Interviewer: How does an antibody grip a site where positively charged lysines and arginines sit right beside leucine and aromatic rings? The target is a helix-turn-helix domain-containing protein from Ruminococcus.

Its sequence: MDMSFAYNLKLARKRCGFTQTDMSNKLHIDRTTYTKWETAKSEPSIDNIKRLVKILDISYDYLFSTFDRKEGEKYI

The starting Fv: VH: QVQLQQWGAGLLKPSETLSLTCAVYGGSFSGYDYSWIRQPPGKGLEWIGEIEDNGSINYNPSLKSRVTMSVDTSKNQFSLKVSSVTAADTAVYFCARGYGGSLGMGVWGKGTTVTVSS VL: QSVLTQPPSASGTPGQRVSISCSGSSSNIGIFKVWWYQQLPGTAPKLLIFRNNQRPSGVPDRFSGSKSGTSASLAISGLRSEDEADYYCAAFDRSLFAGVFGTGTKVTVL

This is the structural model for those sequences.
């Protein structure tokens, strides 16, 4: 799992004010399954990625971006 | 009711280290994010940083080289240190408790006035 | 160069509607939720609006928030003398990897 994906997912969840339990409930999955996505121990399915984008109100581009934080810099 | 009480030295000389502590009373310490915010006299709020419930720390990049935050879960306390202070660090410093790293800080301390002498 | 820009002041008479803008960018408000704080004179800030448009328990429904694109707005309907305070928006900024407060707006009740 790309650490940038896990990092971006965690950041988006936290900035929405959702717990990992909130996310697992919204996705109808076990909390442990969700936690593995944020720690890069597993990857969500394509269907779950689509649901993450909707739940968190983010773009696919954000979710798959690198975590280079300088404004205007290209990410890898 | 959950309360945050904060303390620390309020008068410092340039180059000294500011050290502030905040304690949680009347409620749970675990499961929350903790933040420090400051406000220079007559000016707006400046976010200093946060400690997430999992131990991750995020600092304001303009202060990152001089700031250290920590938590002592056995005492239900979290702390701020700012090294090499100058007059620009004169402000009221607030601690706050939030949820999920969301900037949703629902409980605030009353503030500690810190003055750095010239 | 403030990241989140607010008008320095706003005013109205009792009963009027006052709106406060918060202008950000694609690195903050464009991606992340907006929070609003009220700071009465001499006190710590108080959370007024969370996640763009939601009110904590105890906040009157005359306070409302909205977000569109890279900007947010706080509205106070039925303005009252106790609403005289400083108001700050807040959001996370992806480029800075930090929380940011807006420049603040002093609301005066005439």

Designer: It has to pair the charges while covering the nonpolar surface. All structures and binding effects here are predicted, and none is an experimental measurement. Numbering is sequential along each chain; H: and L: mark the heavy and light chains, and unprefixed residues are the target's. Initially, heavy-chain carboxylates meet Lys14 and Arg15, while light-chain phenylalanines gather around Leu11.

Interviewer: What happens with H:Glu52 to Tyr and L:Phe32 to Gln?

Designer: H:Glu52 forms a salt bridge with Lys14, and L:Phe32 rests against Leu11 and Arg15. Predicted binding is reduced, so the starting design remains the baseline. The variant has no reliable modelled placement. Losing either the charge or the ring could be responsible.

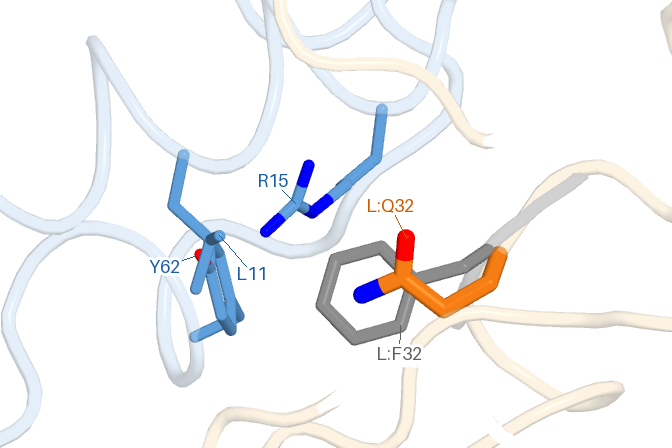
L:Phe32 to Gln overlaid on the earlier pose, with the old side chain gray, the new one orange, and target Leu11, Arg15 and Tyr62 blue. These views use one predicted model apiece and draw its polar contacts as dashes; some don't hold up in repeat predictions, and the text doesn't count them.

Interviewer: And H:Gly31 to Asp?

Designer: This CDR-H1 glycine has no consistent target contact. Predicted binding is essentially unchanged, and the baseline stands. The aspartate pairs with target Arg31, but the antibody shifts and H:Glu50 trades Arg15 for Lys14. The gains and losses may cancel.

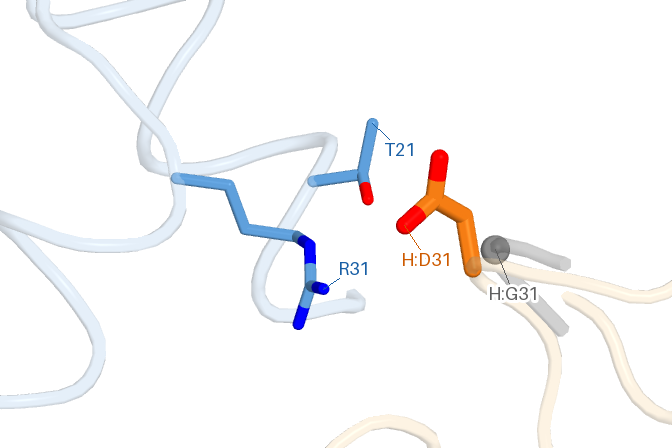
H:Gly31 to Asp near Thr21 and Arg31, with the old binder overlaid on the new pose.

Interviewer: What about H:Glu50 to Gln, L:Phe92 to Arg and L:Ser95 to Arg?

Designer: H:Glu50 pairs with Arg15, L:Phe92 covers Leu11 and Arg15, and L:Ser95 grazes Glu71. The variant scores below the baseline and is dropped. Its placement is uncertain, but removing an acid and adding positive charge near Arg15 is plausibly unfavorable.

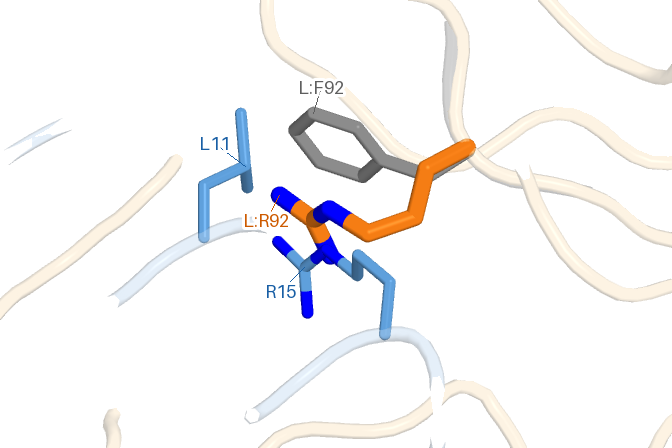
L:Phe92 to Arg overlaid on the earlier pose, beside Leu11 and Arg15.

Interviewer: How does L:Gly99 to Asp fare?

Designer: The glycine, in CDR-L3, makes no lasting contact. This substitution is expected to enhance affinity and enters the baseline. The aspartate forms a salt bridge with Arg15, the likely source of the gain. Meanwhile, L:Lys33 exchanges its salt bridge with Asp57 for a hydrogen bond to that residue's backbone.

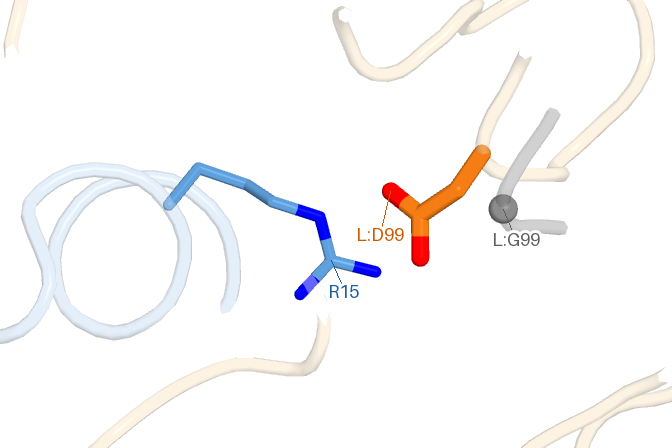
L:Gly99 to Asp beside Arg15.

Interviewer: What of H:Tyr32 to Ile with H:Leu103 to Thr?

Designer: Neither original residue engages the target steadily. Predicted binding is improved, and both substitutions carry forward. H:Thr103, in CDR-H3, lies against Lys14 and Arg15 and hydrogen-bonds to the latter, while L:Trp35 gains a hydrogen bond to the Arg15 backbone. H:Ile32 finds no steady partner, though the two effects cannot be separated.

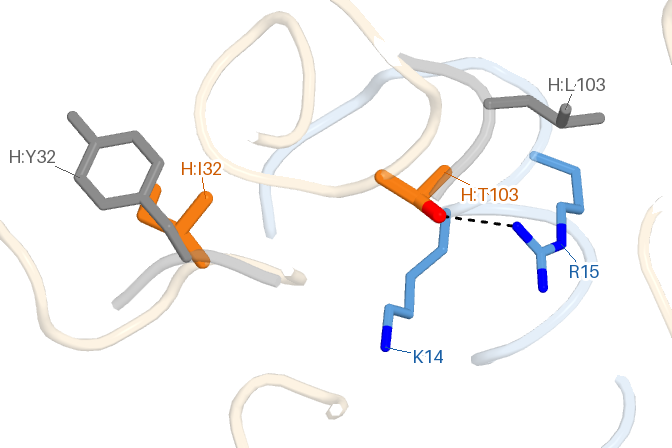
H:Leu103 to Thr and H:Tyr32 to Ile with Lys14 and Arg15, the old binder overlaid on the new pose.

Interviewer: And L:Arg94 to Tyr with L:Phe97 to Gln?

Designer: In CDR-L3, L:Arg94 touches Tyr62 and Phe67 and hydrogen-bonds to Ser65, while L:Phe97 touches Arg69. The variant is superior by the score and becomes the baseline. L:Tyr94 spreads across Tyr7, Asn8, Leu11, Tyr62, Phe67 and Ile76, hydrogen-bonding to Asn8. L:Gln97 hydrogen-bonds to Tyr7 and touches Phe67. Together they seem to suit an aromatic patch edged with polar groups.

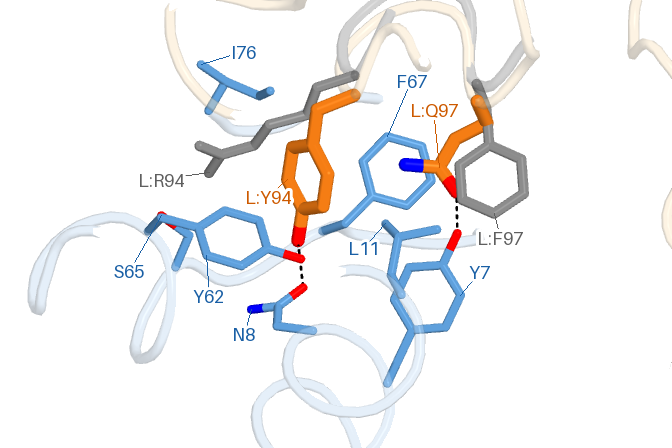
L:Arg94 to Tyr and L:Phe97 to Gln among Tyr7, Asn8, Leu11, Tyr62 and Phe67.

Interviewer: What follows from H:Asp53 to Tyr and L:Phe92 to Asp?

Designer: H:Asp53 pairs with Lys14, and L:Phe92 still covers Leu11 and Arg15. By the model, this variant is far less likely to bind, and it is discarded. No dependable pose emerges. Removing a salt bridge and putting a carboxylate against leucine could both be costly.

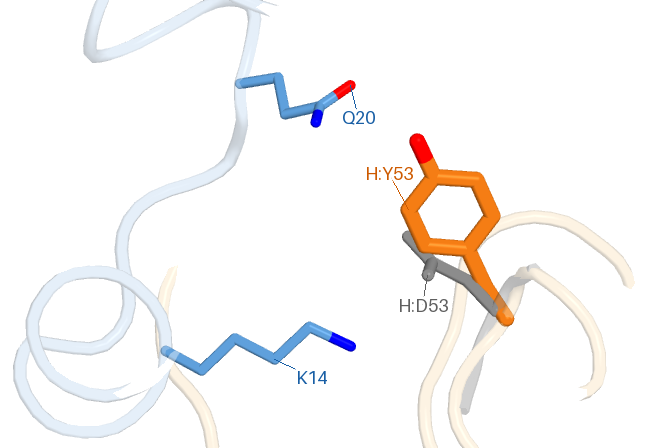
H:Asp53 to Tyr overlaid on the earlier pose, near Lys14 and Gln20.

Interviewer: How about L:Phe32 to Met?

Designer: This CDR-L1 ring now contacts Leu11, Arg15 and Tyr62. Predicted binding is greatly reduced, so phenylalanine stays. Methionine retains only Arg15, the antibody shifts, and L:Ile31 loses Tyr62. A flexible chain apparently cannot replace the ring's broad face.

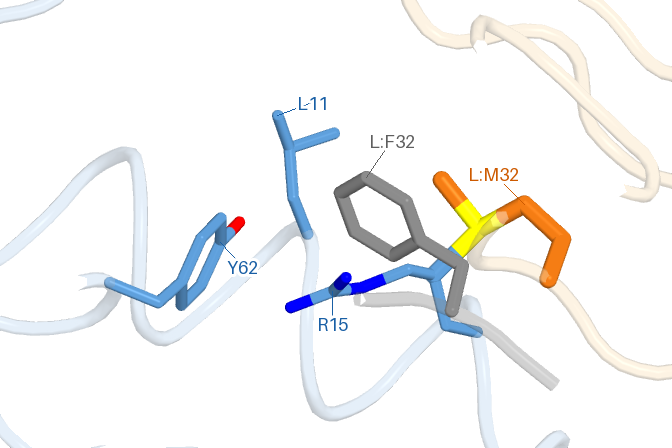
L:Phe32 to Met with Leu11, Arg15 and Tyr62.

Interviewer: And H:Thr103 to Ile?

Designer: The threonine hydrogen-bonds to Arg15. The variant scores about level with the baseline, which is retained. Isoleucine nestles against Lys14 and Arg15 without that bond, suggesting that packing by another beta-branched residue can compensate for the hydroxyl.

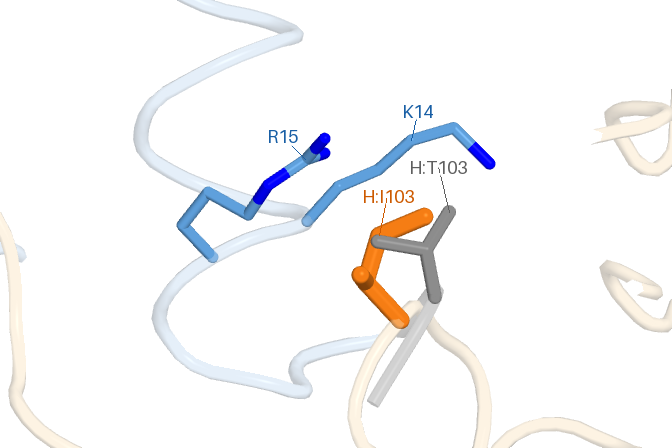
H:Thr103 to Ile beside Lys14 and Arg15.

Interviewer: What does H:Glu52 to Arg do?

Designer: This CDR-H2 glutamate bridges Lys10 and Lys14. The substitution is expected to reduce affinity sharply and is rejected. Arginine hydrogen-bonds to Tyr7 instead, and H:Glu50 loses its salt bridge with Arg15, although H:Asp53 picks up Lys10. A positive charge facing the lysines probably disrupts the network of ion pairs.

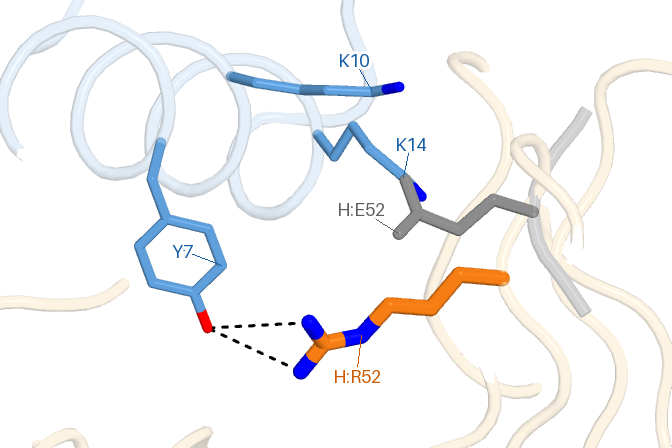
H:Glu52 to Arg with Tyr7, Lys10 and Lys14.

Interviewer: What about H:Ser102 to Trp?

Designer: The serine, in CDR-H3, sits against Lys14 and Gly17. The variant is inferior by the score, so serine remains. Tryptophan keeps only Gly17, and L:Trp35 loses its own contact there. The indole may be too bulky where the target's helix turns into a loop.

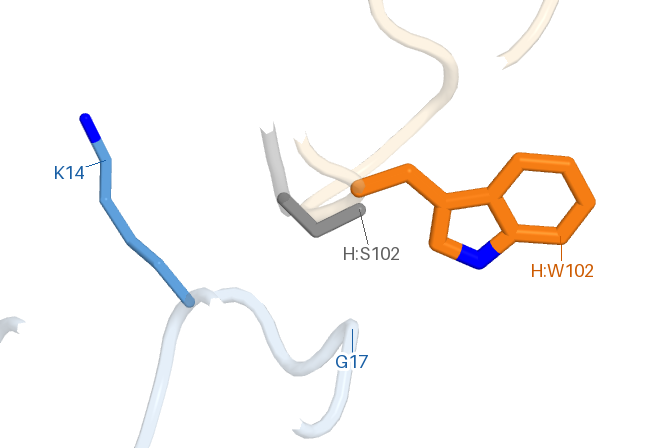
H:Ser102 to Trp near Lys14 and Gly17.

Interviewer: And L:Ile31 to Phe?

Designer: The isoleucine leans on Tyr62. This variant scores far below the baseline and is set aside. Phenylalanine still reaches Tyr62, but the pose moves, separating H:Ser102 from Lys14 and L:Trp35 from Gly17. The larger residue may keep its local contact at the expense of the wider fit.

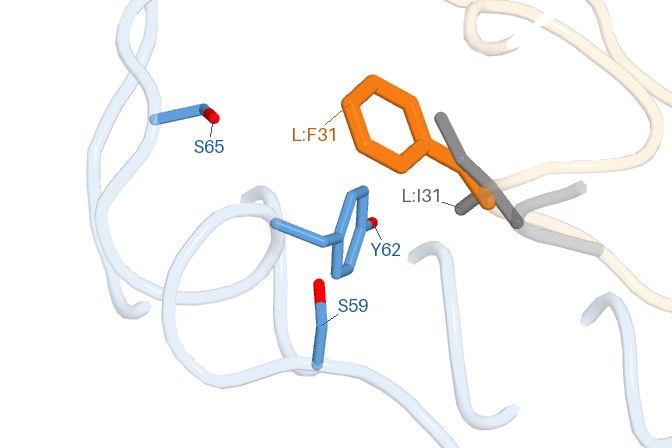
L:Ile31 to Phe with Ser59, Tyr62 and Ser65.

Interviewer: How do H:Tyr99 to Ile and L:Arg51 to Gln fare?

Designer: H:Tyr99 only brushes Gly17. L:Arg51, in CDR-L2, contacts Cys16 and Phe18 and hydrogen-bonds to the Cys16 backbone. Predicted binding is much reduced, and neither substitution is kept. Glutamine preserves the Cys16 interactions but loses Phe18, isoleucine has no stable contact, and H:Ser102 leaves Lys14 and Gly17. Arginine's reach may matter, but so may the tyrosine's support of CDR-H3.

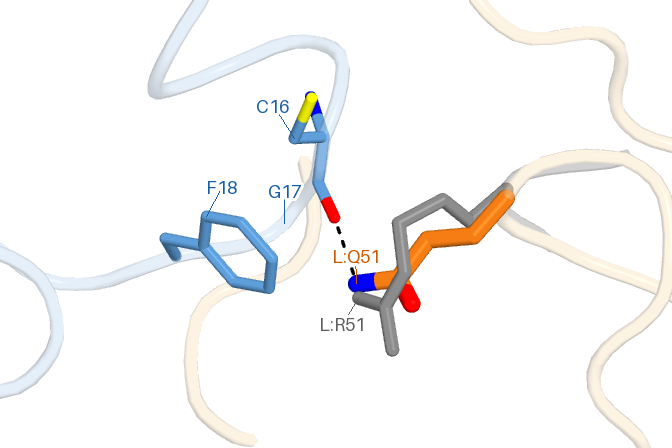
L:Arg51 to Gln beside Cys16, Gly17 and Phe18.

Interviewer: What happens with H:Gly31 to Asp, H:Ser56 to Asp and H:Asn58 to Leu?

Designer: None of the original residues holds a steady contact. The variant scores above the baseline and replaces it. H:Asp56 forms a salt bridge with Lys10, H:Leu58 skims Tyr7, and H:Asp31 has no regular partner. H:Glu52 now rests against Lys14 without pairing with its charge. Better charge matching around Lys10 is plausible, but the gain belongs to the set.

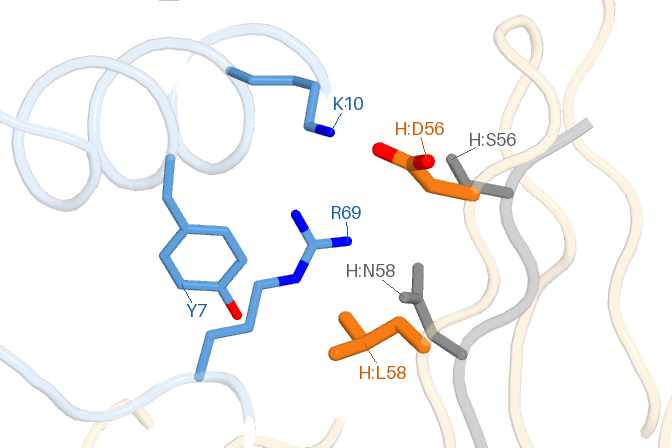
H:Ser56 to Asp and H:Asn58 to Leu with Tyr7, Lys10 and Arg69.

Interviewer: And L:Phe32 to Tyr with L:Arg51 to Val?

Designer: L:Phe32 covers Leu11, Arg15 and Tyr62, while L:Arg51 holds Cys16 and Phe18. Predicted binding is reduced, leaving the baseline in place. Tyrosine keeps the ring's contacts and adds a hydrogen bond to Tyr62. Valine touches Cys16 but loses the backbone hydrogen bond and Phe18. Those losses may dominate, though tyrosine's effect alone is unknown.

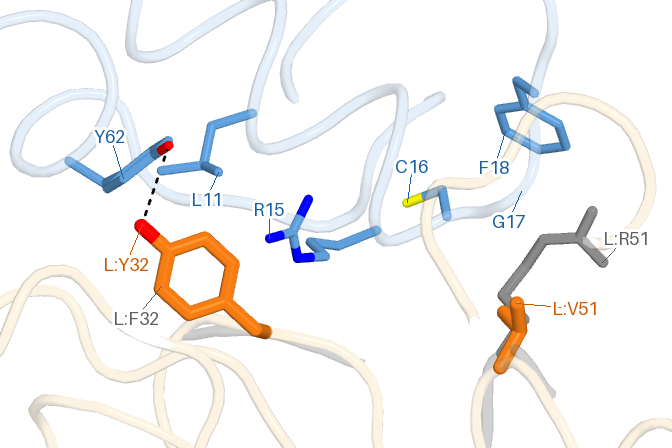
L:Phe32 to Tyr and L:Arg51 to Val with Leu11, Arg15, Cys16, Phe18 and Tyr62.

Interviewer: Which design comes out best overall?

Designer: The one carrying H:Asp31, H:Ile32, H:Asp56, H:Leu58, H:Thr103, L:Tyr94, L:Gln97 and L:Asp99. It scores far above the start, with a confidently predicted interface.

Its sequence: VH: QVQLQQWGAGLLKPSETLSLTCAVYGGSFSDIDYSWIRQPPGKGLEWIGEIEDNGDILYNPSLKSRVTMSVDTSKNQFSLKVSSVTAADTAVYFCARGYGGSTGMGVWGKGTTVTVSS VL: QSVLTQPPSASGTPGQRVSISCSGSSSNIGIFKVWWYQQLPGTAPKLLIFRNNQRPSGVPDRFSGSKSGTSASLAISGLRSEDEADYYCAAFDYSLQADVFGTGTKVTVL

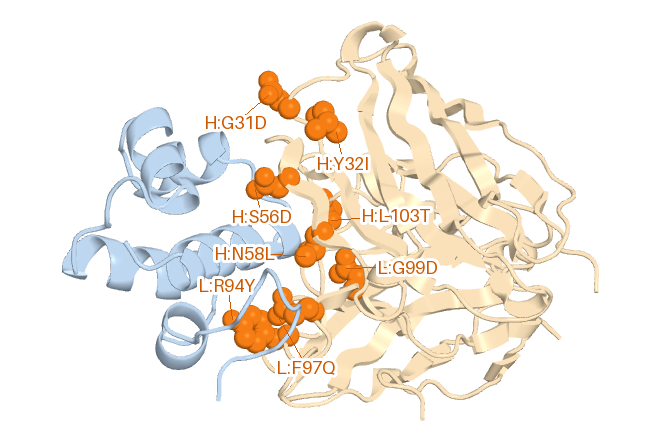
The final complex, with the target pale blue, the binder pale orange, and side chains that differ from the start as orange spheres.

Interviewer: So what does this target want from a binder?

Designer: The predictions favor carboxylates along its basic helix: H:Glu52 and H:Asp56 for Lys10, H:Asp33 and H:Asp53 for Lys14, and H:Glu50 and L:Asp99 for Arg15. Around Leu11 they favor the rings of L:Phe32, L:Phe92 and L:Tyr94, with polar L:Gln97 meeting Tyr7. L:Lys33, L:Trp35 and L:Arg51 supply hydrogen bonds to the target's backbone, the arginine also reaching Phe18. H:Thr103 tolerates replacement by isoleucine.

They disfavor positive charge facing the lysines, loss of the rings over Leu11, and bulky aromatics in place of L:Ile31 or H:Ser102. Shortening L:Arg51 also looks risky, although that evidence, like the evidence for L:Phe92, comes only from combined substitutions.